# Mutating a minibinder against an archaeal DUF2240 family protein

The target was a DUF2240 family protein from Archaea.

Target sequence: MSDELKNILASIFRMGKGSSLSRVEMRNLLVYNLRWFSPEKADRVVESAISSGLVRTEKDGMIVPAFDISSVKLDIDYTPPRDLDLEKMVRPLFERLIDTIMTTGLDRKETVRSINKKVTELNMIFPCAAVFVGIERGADMSAFYPEIENSILFQEGSRVA

Starting binder sequence: SEEDREIMKRFFSAQVEAVEKGDNSLLFKLVSTFHDFLEGVRNKSPKAQEAIELFEELKKQLQ

This is the structural model for those sequences.
Amino acid sequence: MSDELKNILASIFRMGKGSSLSRVEMRNLLVYNLRWFSPEKADRVVESAISSGLVRTEKDGMIVPAFDISSVKLDIDYTPPRDLDLEKMVRPLFERLIDTIMTTGLDRKETVRSINKKVTELNMIFPCAAVFVGIERGADMSAFYPEIENSILFQEGSRVA
Amino acid sequence: SEEDREIMKRFFSAQVEAVEKGDNSLLFKLVSTFHDFLEGVRNKSPKAQEAIELFEELKKQLQ
Repeated sequence: MSDELKNILASIFRMGKGSSLSRVEMRNLLVYNLRWFSPEKADRVVESAISSGLVRTEKDGMIVPAFDISSVKLDIDYTPPRDLDLEKMVRPLFERLIDTIMTTGLDRKETVRSINKKVTELNMIFPCAAVFVGIERGADMSAFYPEIENSILFQEGSRVA
Repeated sequence: SEEDREIMKRFFSAQVEAVEKGDNSLLFKLVSTFHDFLEGVRNKSPKAQEAIELFEELKKQLQ
């Protein structure tokens, strides 16, 4: 969790009318008002804020800060670093996989059950099985492939060794 | 090894392609061959090379 994420969140919540923002409002502030991120990167920022616990989701779907916005010191011309490593800000891989599969219409329990069934059937680790479930559901899982190939498949080889 | 990592990536890519095509029979064959490869690497046996050769044959079925 980096101070940069707090800086980004303080910036958008200070621009809002109230103490809460929807996911769409947060994304639009980052993309269109501030012009800091592409839509895809803005979505990753919002997901990271939720998974890190820096914000929480209310019953009505609105998102509120879980830290003191006024404690963040920002220069008037603050912008995030261009080399911001969004991968370090992103939620655990298994949570991101589950959420992506859920966009196809399964709830979380159904999603985890499907993945675990695939794990057992193929004797594969959870992240690989989740990719296969997502593809079968019609989700675009391609964003996960580099992470899986470069870190997760290597861990499978280490298990064998 | 770096060679083993590249081979594992190729297995994964082929498995993904089989899933995309809905060919579960081929997917099972690719996964089984991948496990044979891993076992061969672990035991330092010729089973690893035999798995690579079968993998290349199975890839032709994706075309």

All structures and binding effects described here were computed, not measured.

## 1. Q15M+H35N

Binder Q15, in helix 1, lay against target F132. H35, in helix 2, touched target N123 and hydrogen-bonded to the backbone of target L122 and N123. The model suggested that Q15M+H35N raised affinity, and this candidate became the template.

M15 kept the F132 contact, while N35 retained only the bond to N123. Binder E20 and F28 loosened from target I135 and L122, respectively. Methionine may suit an aromatic neighbor better than a polar amide does, although the two mutations were not separated.

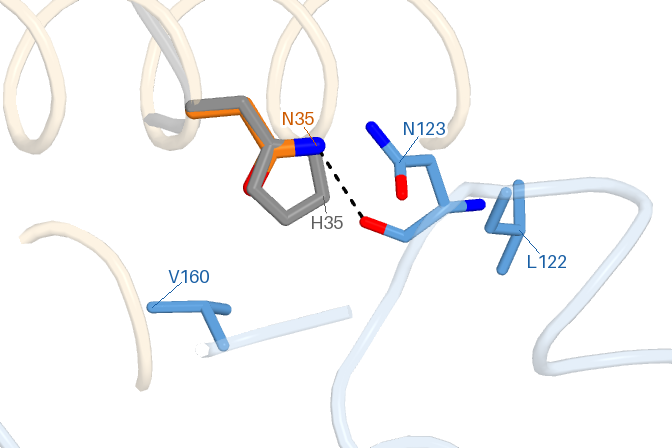
H35N near target L122, N123 and V160, with the old binder overlaid on the new pose, the old side chain gray, the new one orange and target residues blue. Only one of the repeated predictions is pictured each time, with dashes for its possible hydrogen bonds; the text counts only contacts that most of the models share.

## 2. R5E+K9D

In helix 1, R5 touched target L153 and sat near the like-charged target R56, while K9 rested on target E149. R5E+K9D was likely a major setback.

No reliable binding pose emerged. An aspartate facing E149 may have introduced repulsion that outweighed any relief near R56.

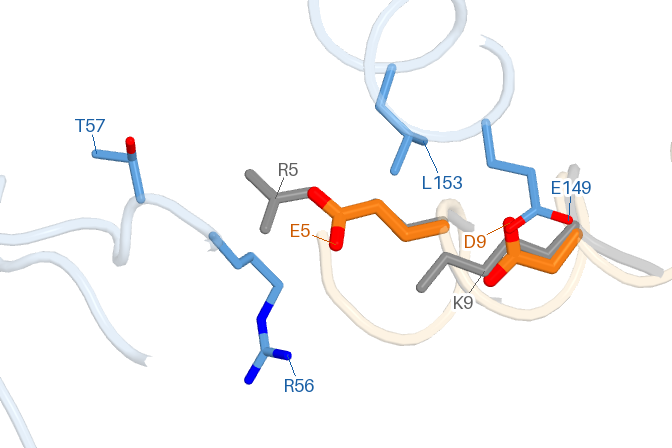
R5E+K9D overlaid on the template's pose, with target R56, E149 and L153.

## 3. M8F+V16Y+E20L

M8 contacted target L153, V16 contacted target Y145, and E20 grazed target I135 and Y145. The prediction flagged M8F+V16Y+E20L for a large possible loss of affinity.

The candidate could not be placed with confidence. Two added aromatic rings may have crowded the binding face of helix 1.

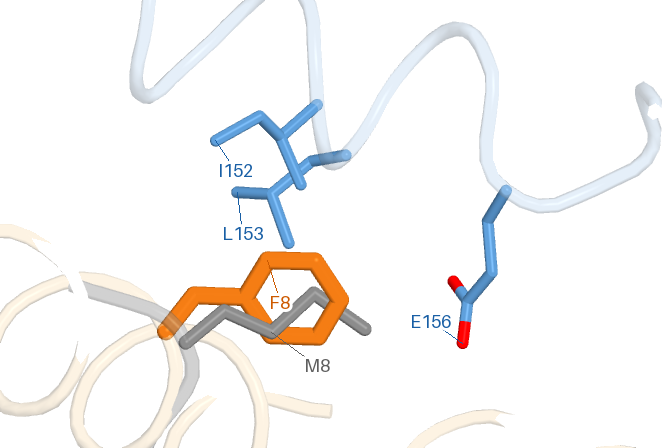
M8F overlaid on the template's pose, with target I152, L153 and E156.

## 4. V16L+F28Y

V16 sat against target Y145, and F28, in helix 2, only brushed target E121 and L122. Predicted binding strength for V16L+F28Y seemed far lower than for the template.

The binding mode was uncertain. Both candidates that enlarged V16 had now fared badly, hinting at limited room there, but each also carried other changes.

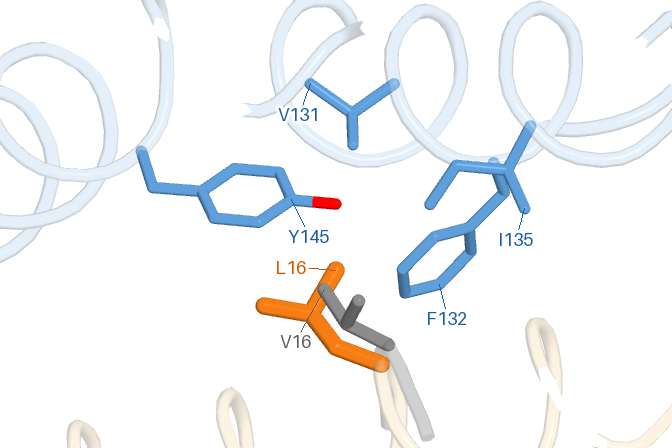
V16L with target V131, F132, I135 and Y145.

## 5. R5M+V19H+E20S

R5 lay by target L153 and R56, V19 packed against target F132 and I135, and E20 was at the edge of the interface. Set against the template, R5M+V19H+E20S was modelled as a much weaker binder.

The pose shifted. M5 moved onto target Y145 and P146, S20 had no stable partner, and H19 kept F132 but traded I135 for a hydrogen bond to target E136. Binder F12 lost target I148 and E149, and binder D4 approached the like-charged E149. A polar ring replacing valine on a hydrophobic patch may have displaced the helix.

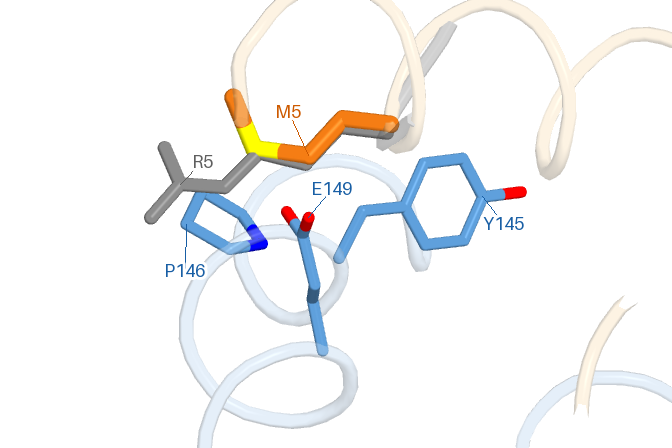
R5M with target Y145, P146 and E149, the old binder overlaid on the new pose.

## 6. V31A+L38V

In helix 2, V31 packed against target L122 and M124, whereas L38 had no persistent target contact. The model suggested higher affinity for V31A+L38V, which became the template.

A31 kept both partners, and V38 remained out of contact. Binder L27 gained a contact with target L122, and N35 now bonded to that residue's backbone too. The smaller side chains may have let helix 2 settle closer.

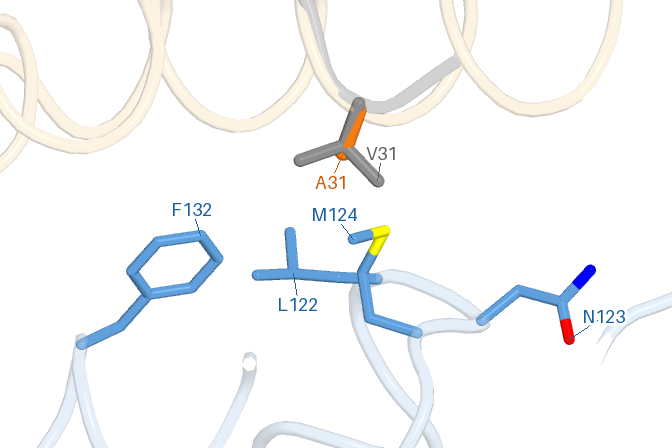
V31A with target L122, N123, M124 and F132.

## 7. F12Y+V19Y

F12 was nestled among target C128, Y145, I148 and E149, and V19 covered target F132 and I135. F12Y+V19Y was predicted to be a severe setback.

No dependable complex was obtained. Tyrosine could have forced a hydroxyl into the largely nonpolar site at position 12, overfilled the site at 19, or both.

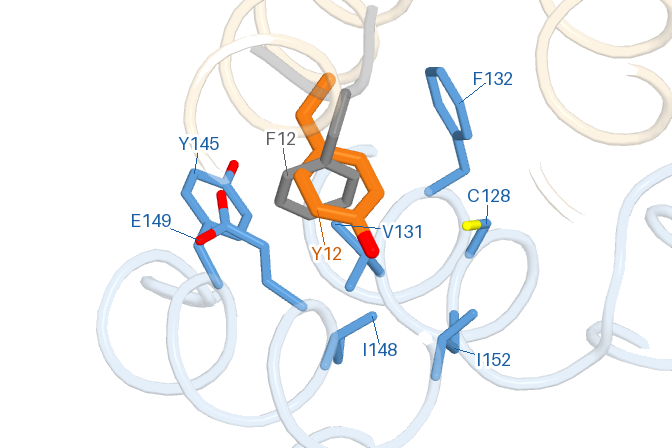
F12Y with target C128, F132, Y145, I148, E149 and I152.

## 8. N24D+A31V+I52V+F55L

N24, in helix 2, skimmed target E136, and A31 contacted target L122 and M124. I52 and F55, in helix 3, had no regular target partners. The calculation flagged N24D+A31V+I52V+F55L as a possible affinity loss.

D24 placed a negative charge near E136. V31 kept its neighbors, but binder N35 lost both hydrogen bonds to the target backbone. This fitted the idea that alanine at 31 allows a closer approach, though repulsion at 24 could also have contributed.

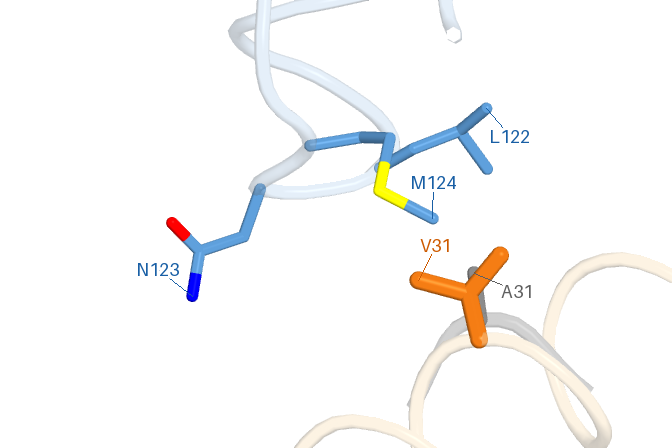
A31V with target L122, N123 and M124.

## 9. N24L+L27E

N24 lay marginally against target E136, while L27 bridged target L122 and F132. Computed binding for N24L+L27E appeared far weaker than for the template.

L24 remained peripheral. E27 kept L122 and formed a salt bridge with target K118, but it lost F132 and sat near the acidic E136. The new ion pair probably could not repay the lost hydrophobic packing and added repulsion.

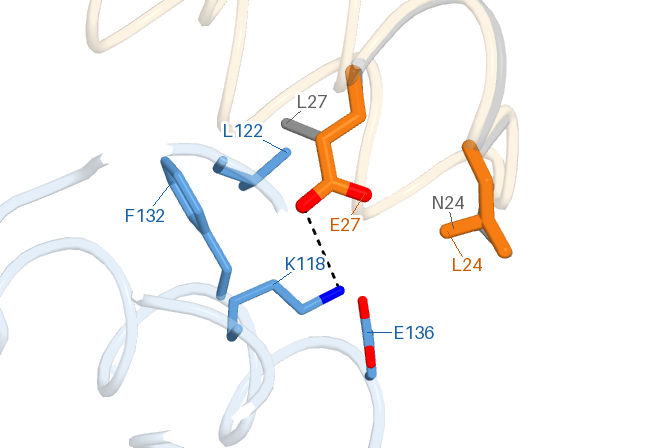
N24L+L27E with target K118, L122, F132 and E136.

## 10. N35H+R42K

N35 hydrogen-bonded to the backbone of target L122 and N123, and R42, further along helix 2, lightly touched target E156 and V160. N35H+R42K was predicted to bind about as well as the template, which was retained.

H35 made both bonds and also leaned on N123, while K42 packed against V160. Histidine and asparagine can each donate hydrogen bonds, which may make them interchangeable here. This pointed tentatively to Q15M as the source of the gain in candidate 1.

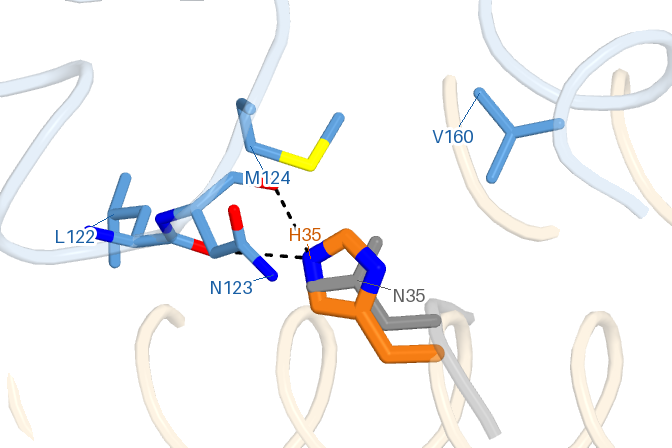
N35H with target L122, N123, M124 and V160.

## 11. F12L+N35Y

F12 occupied the site lined by target C128, Y145, I148 and E149, and N35 held the backbone of target L122 and N123. The model suggested that F12L+N35Y left affinity far lower than before.

The pose could not be resolved. Leucine may have underfilled the site at 12, and tyrosine may have been too long for the backbone bonds at 35.

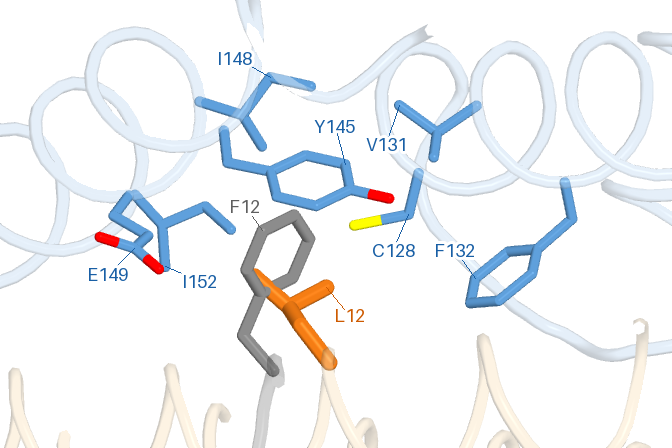
F12L with target C128, F132, Y145, I148, E149 and I152.

## 12. N24R+R42M

N24 had only a glancing contact with target E136, as did R42 with target E156 and V160. N24R+R42M was likely a wash for predicted affinity, and the template stood.

Neither new residue engaged the target consistently, even though R24 was opposite in charge to E136. Both positions appeared to contribute little.

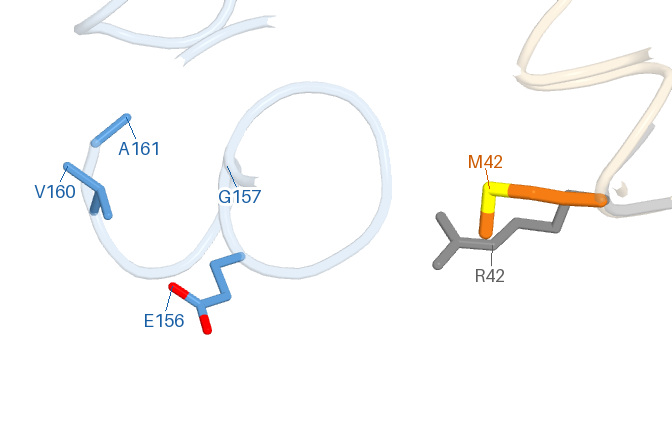
R42M with target E156, G157, V160 and A161.

## 13. R5M+F28H+F55L

R5 now just reached target L153 and F154, F28 rested on target L122, and F55 made no lasting target contact. The model flagged R5M+F28H+F55L as a possible affinity gain, and it became the template.

M5 packed against L153, H28 kept L122, and L55 stayed off the interface. Methionine plausibly suited this nonpolar patch better than arginine, though its effect was not isolated. R5M and F55L had appeared in candidates 5 and 8, so those losses more likely arose from the accompanying mutations.

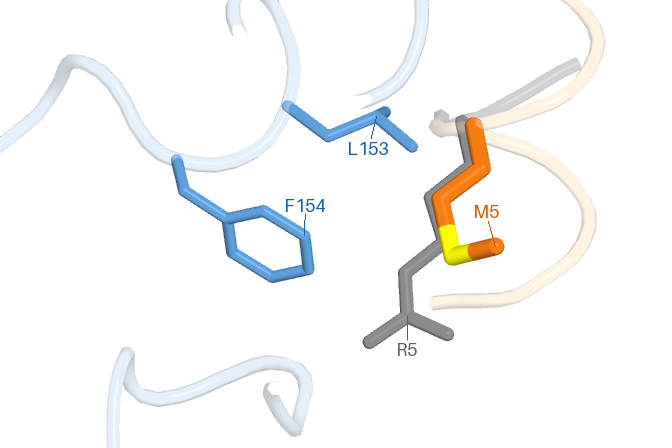
R5M with target L153 and F154.

## 14. K9H+E20Y

K9 lay along target E149, and E20 made slight contact with target I135 and Y145. Modelled binding strength for K9H+E20Y seemed lower than for the template.

H9 hydrogen-bonded to E149, Y20 packed against I135, and binder F12 reached target V131, but binder N35 lost its bond to target L122. The added contacts did not explain the decline, which may reflect that lost bond or the removal of a positive charge beside E149.

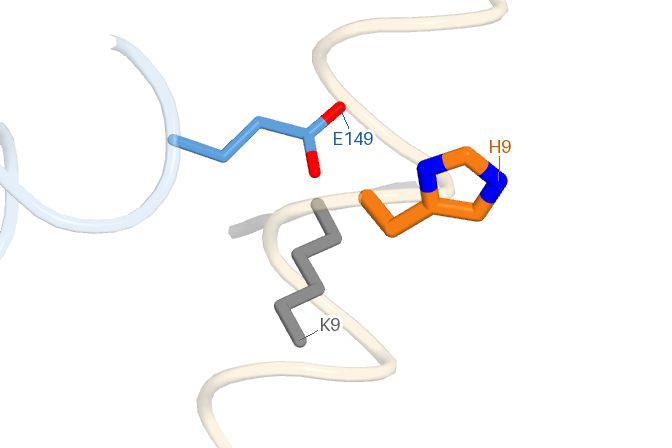
K9H with target E149.

## 15. M8Q+K9R+V19Y

M8 contacted target I152 and L153, K9 contacted target E149, and V19 contacted target F132 and I135. Against the template, M8Q+K9R+V19Y was a far weaker binder in the prediction.

No convincing pose was found. K9R preserved the charge, so likelier causes were the polar glutamine on a hydrophobic surface and the bulky V19Y, shared with candidate 7.

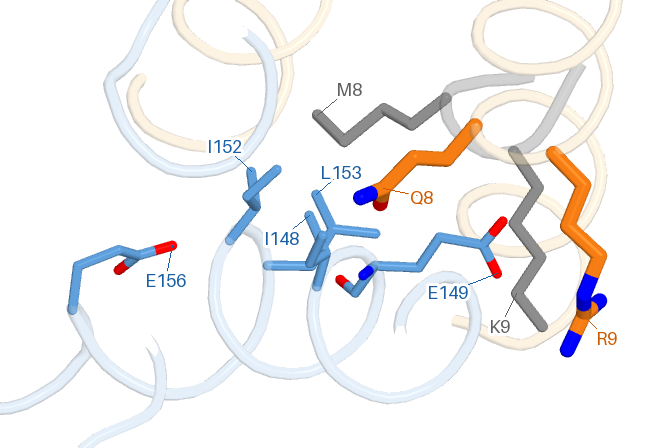
M8Q+K9R overlaid on the template's pose, with target E149, I152 and L153.

## 16. E2Y+M8A+K21Q+E56Q

M8 packed against target I152 and L153, while binder E2, K21 and E56 had no sustained target contacts. The model suggested that E2Y+M8A+K21Q+E56Q increased affinity, and all four mutations were carried forward.

A8 kept L153 but lost I152, and binder M5 gained target N150. The other three positions stayed out of contact. A small nonpolar residue at 8 may have let helix 1 sit more snugly, consistent with the poor results for candidates carrying phenylalanine or glutamine there. Indirect effects of the other mutations could not be excluded.

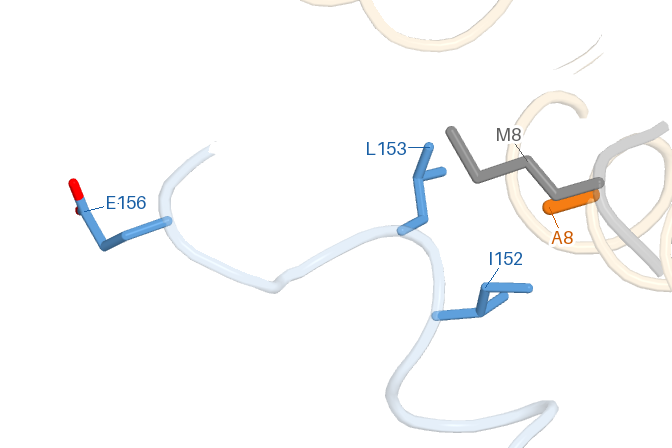
M8A with target I152, L153 and E156.

## Final design and target preferences

Candidate 16 was the best design overall, combining the mutations of candidates 1, 6, 13 and 16. It had a confidently modelled interface and was predicted to bind far better than the starting design.

Final binder sequence: SYEDMEIAKRFFSAMVEAVEQGDNSLLHKLASTFNDFVEGVRNKSPKAQEAIELLQELKKQLQ

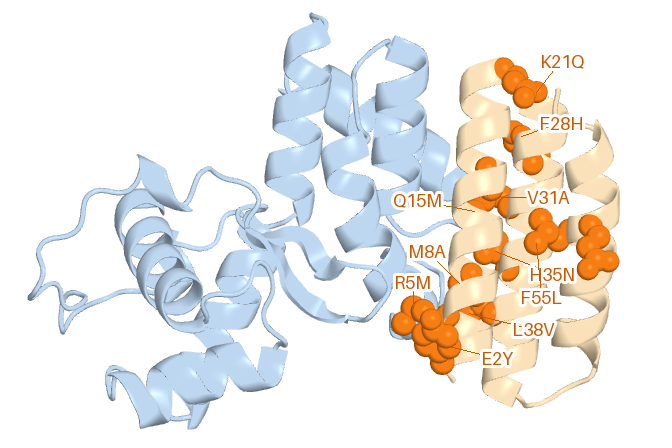
The final complex, with the target pale blue, the binder pale orange and side chains that differ from the start as orange spheres.

Because mutations were always combined, the preferences at single positions remained inferences. In helix 1, the predictions favored a mostly hydrophobic face centered on F12, which contacted target C128, V131, Y145, I148, E149 and I152. Flexible methionines flanked it, M5 against target N150 and F154, and M15 against target M124 and F132. Compact nonpolar residues suited the tighter sites: A8 on target L153, V16 on target I135 and Y145, and V19 on target F132 and I135. Lysine was favored at 9, beside the acidic target E149.

In helix 2, the predictions favored leucine at 27 across target L122 and F132, a small alanine at 31 against target L122 and M124, and asparagine or histidine at 35 to bond with the backbone of target L122 and N123. H28 also touched target L122, and the unmutated F34 packed against target M124 and I152. Position 42 tolerated several side chains, although R42 finally bonded to the backbone of target Q155.

The predictions disfavored candidates that replaced F12, enlarged positions 16 or 19, put polar groups on the hydrophobic sites at 8 or 27, or placed acidic residues near target E136 or E149. New salt bridges and hydrogen bonds did not compensate when hydrophobic packing was lost.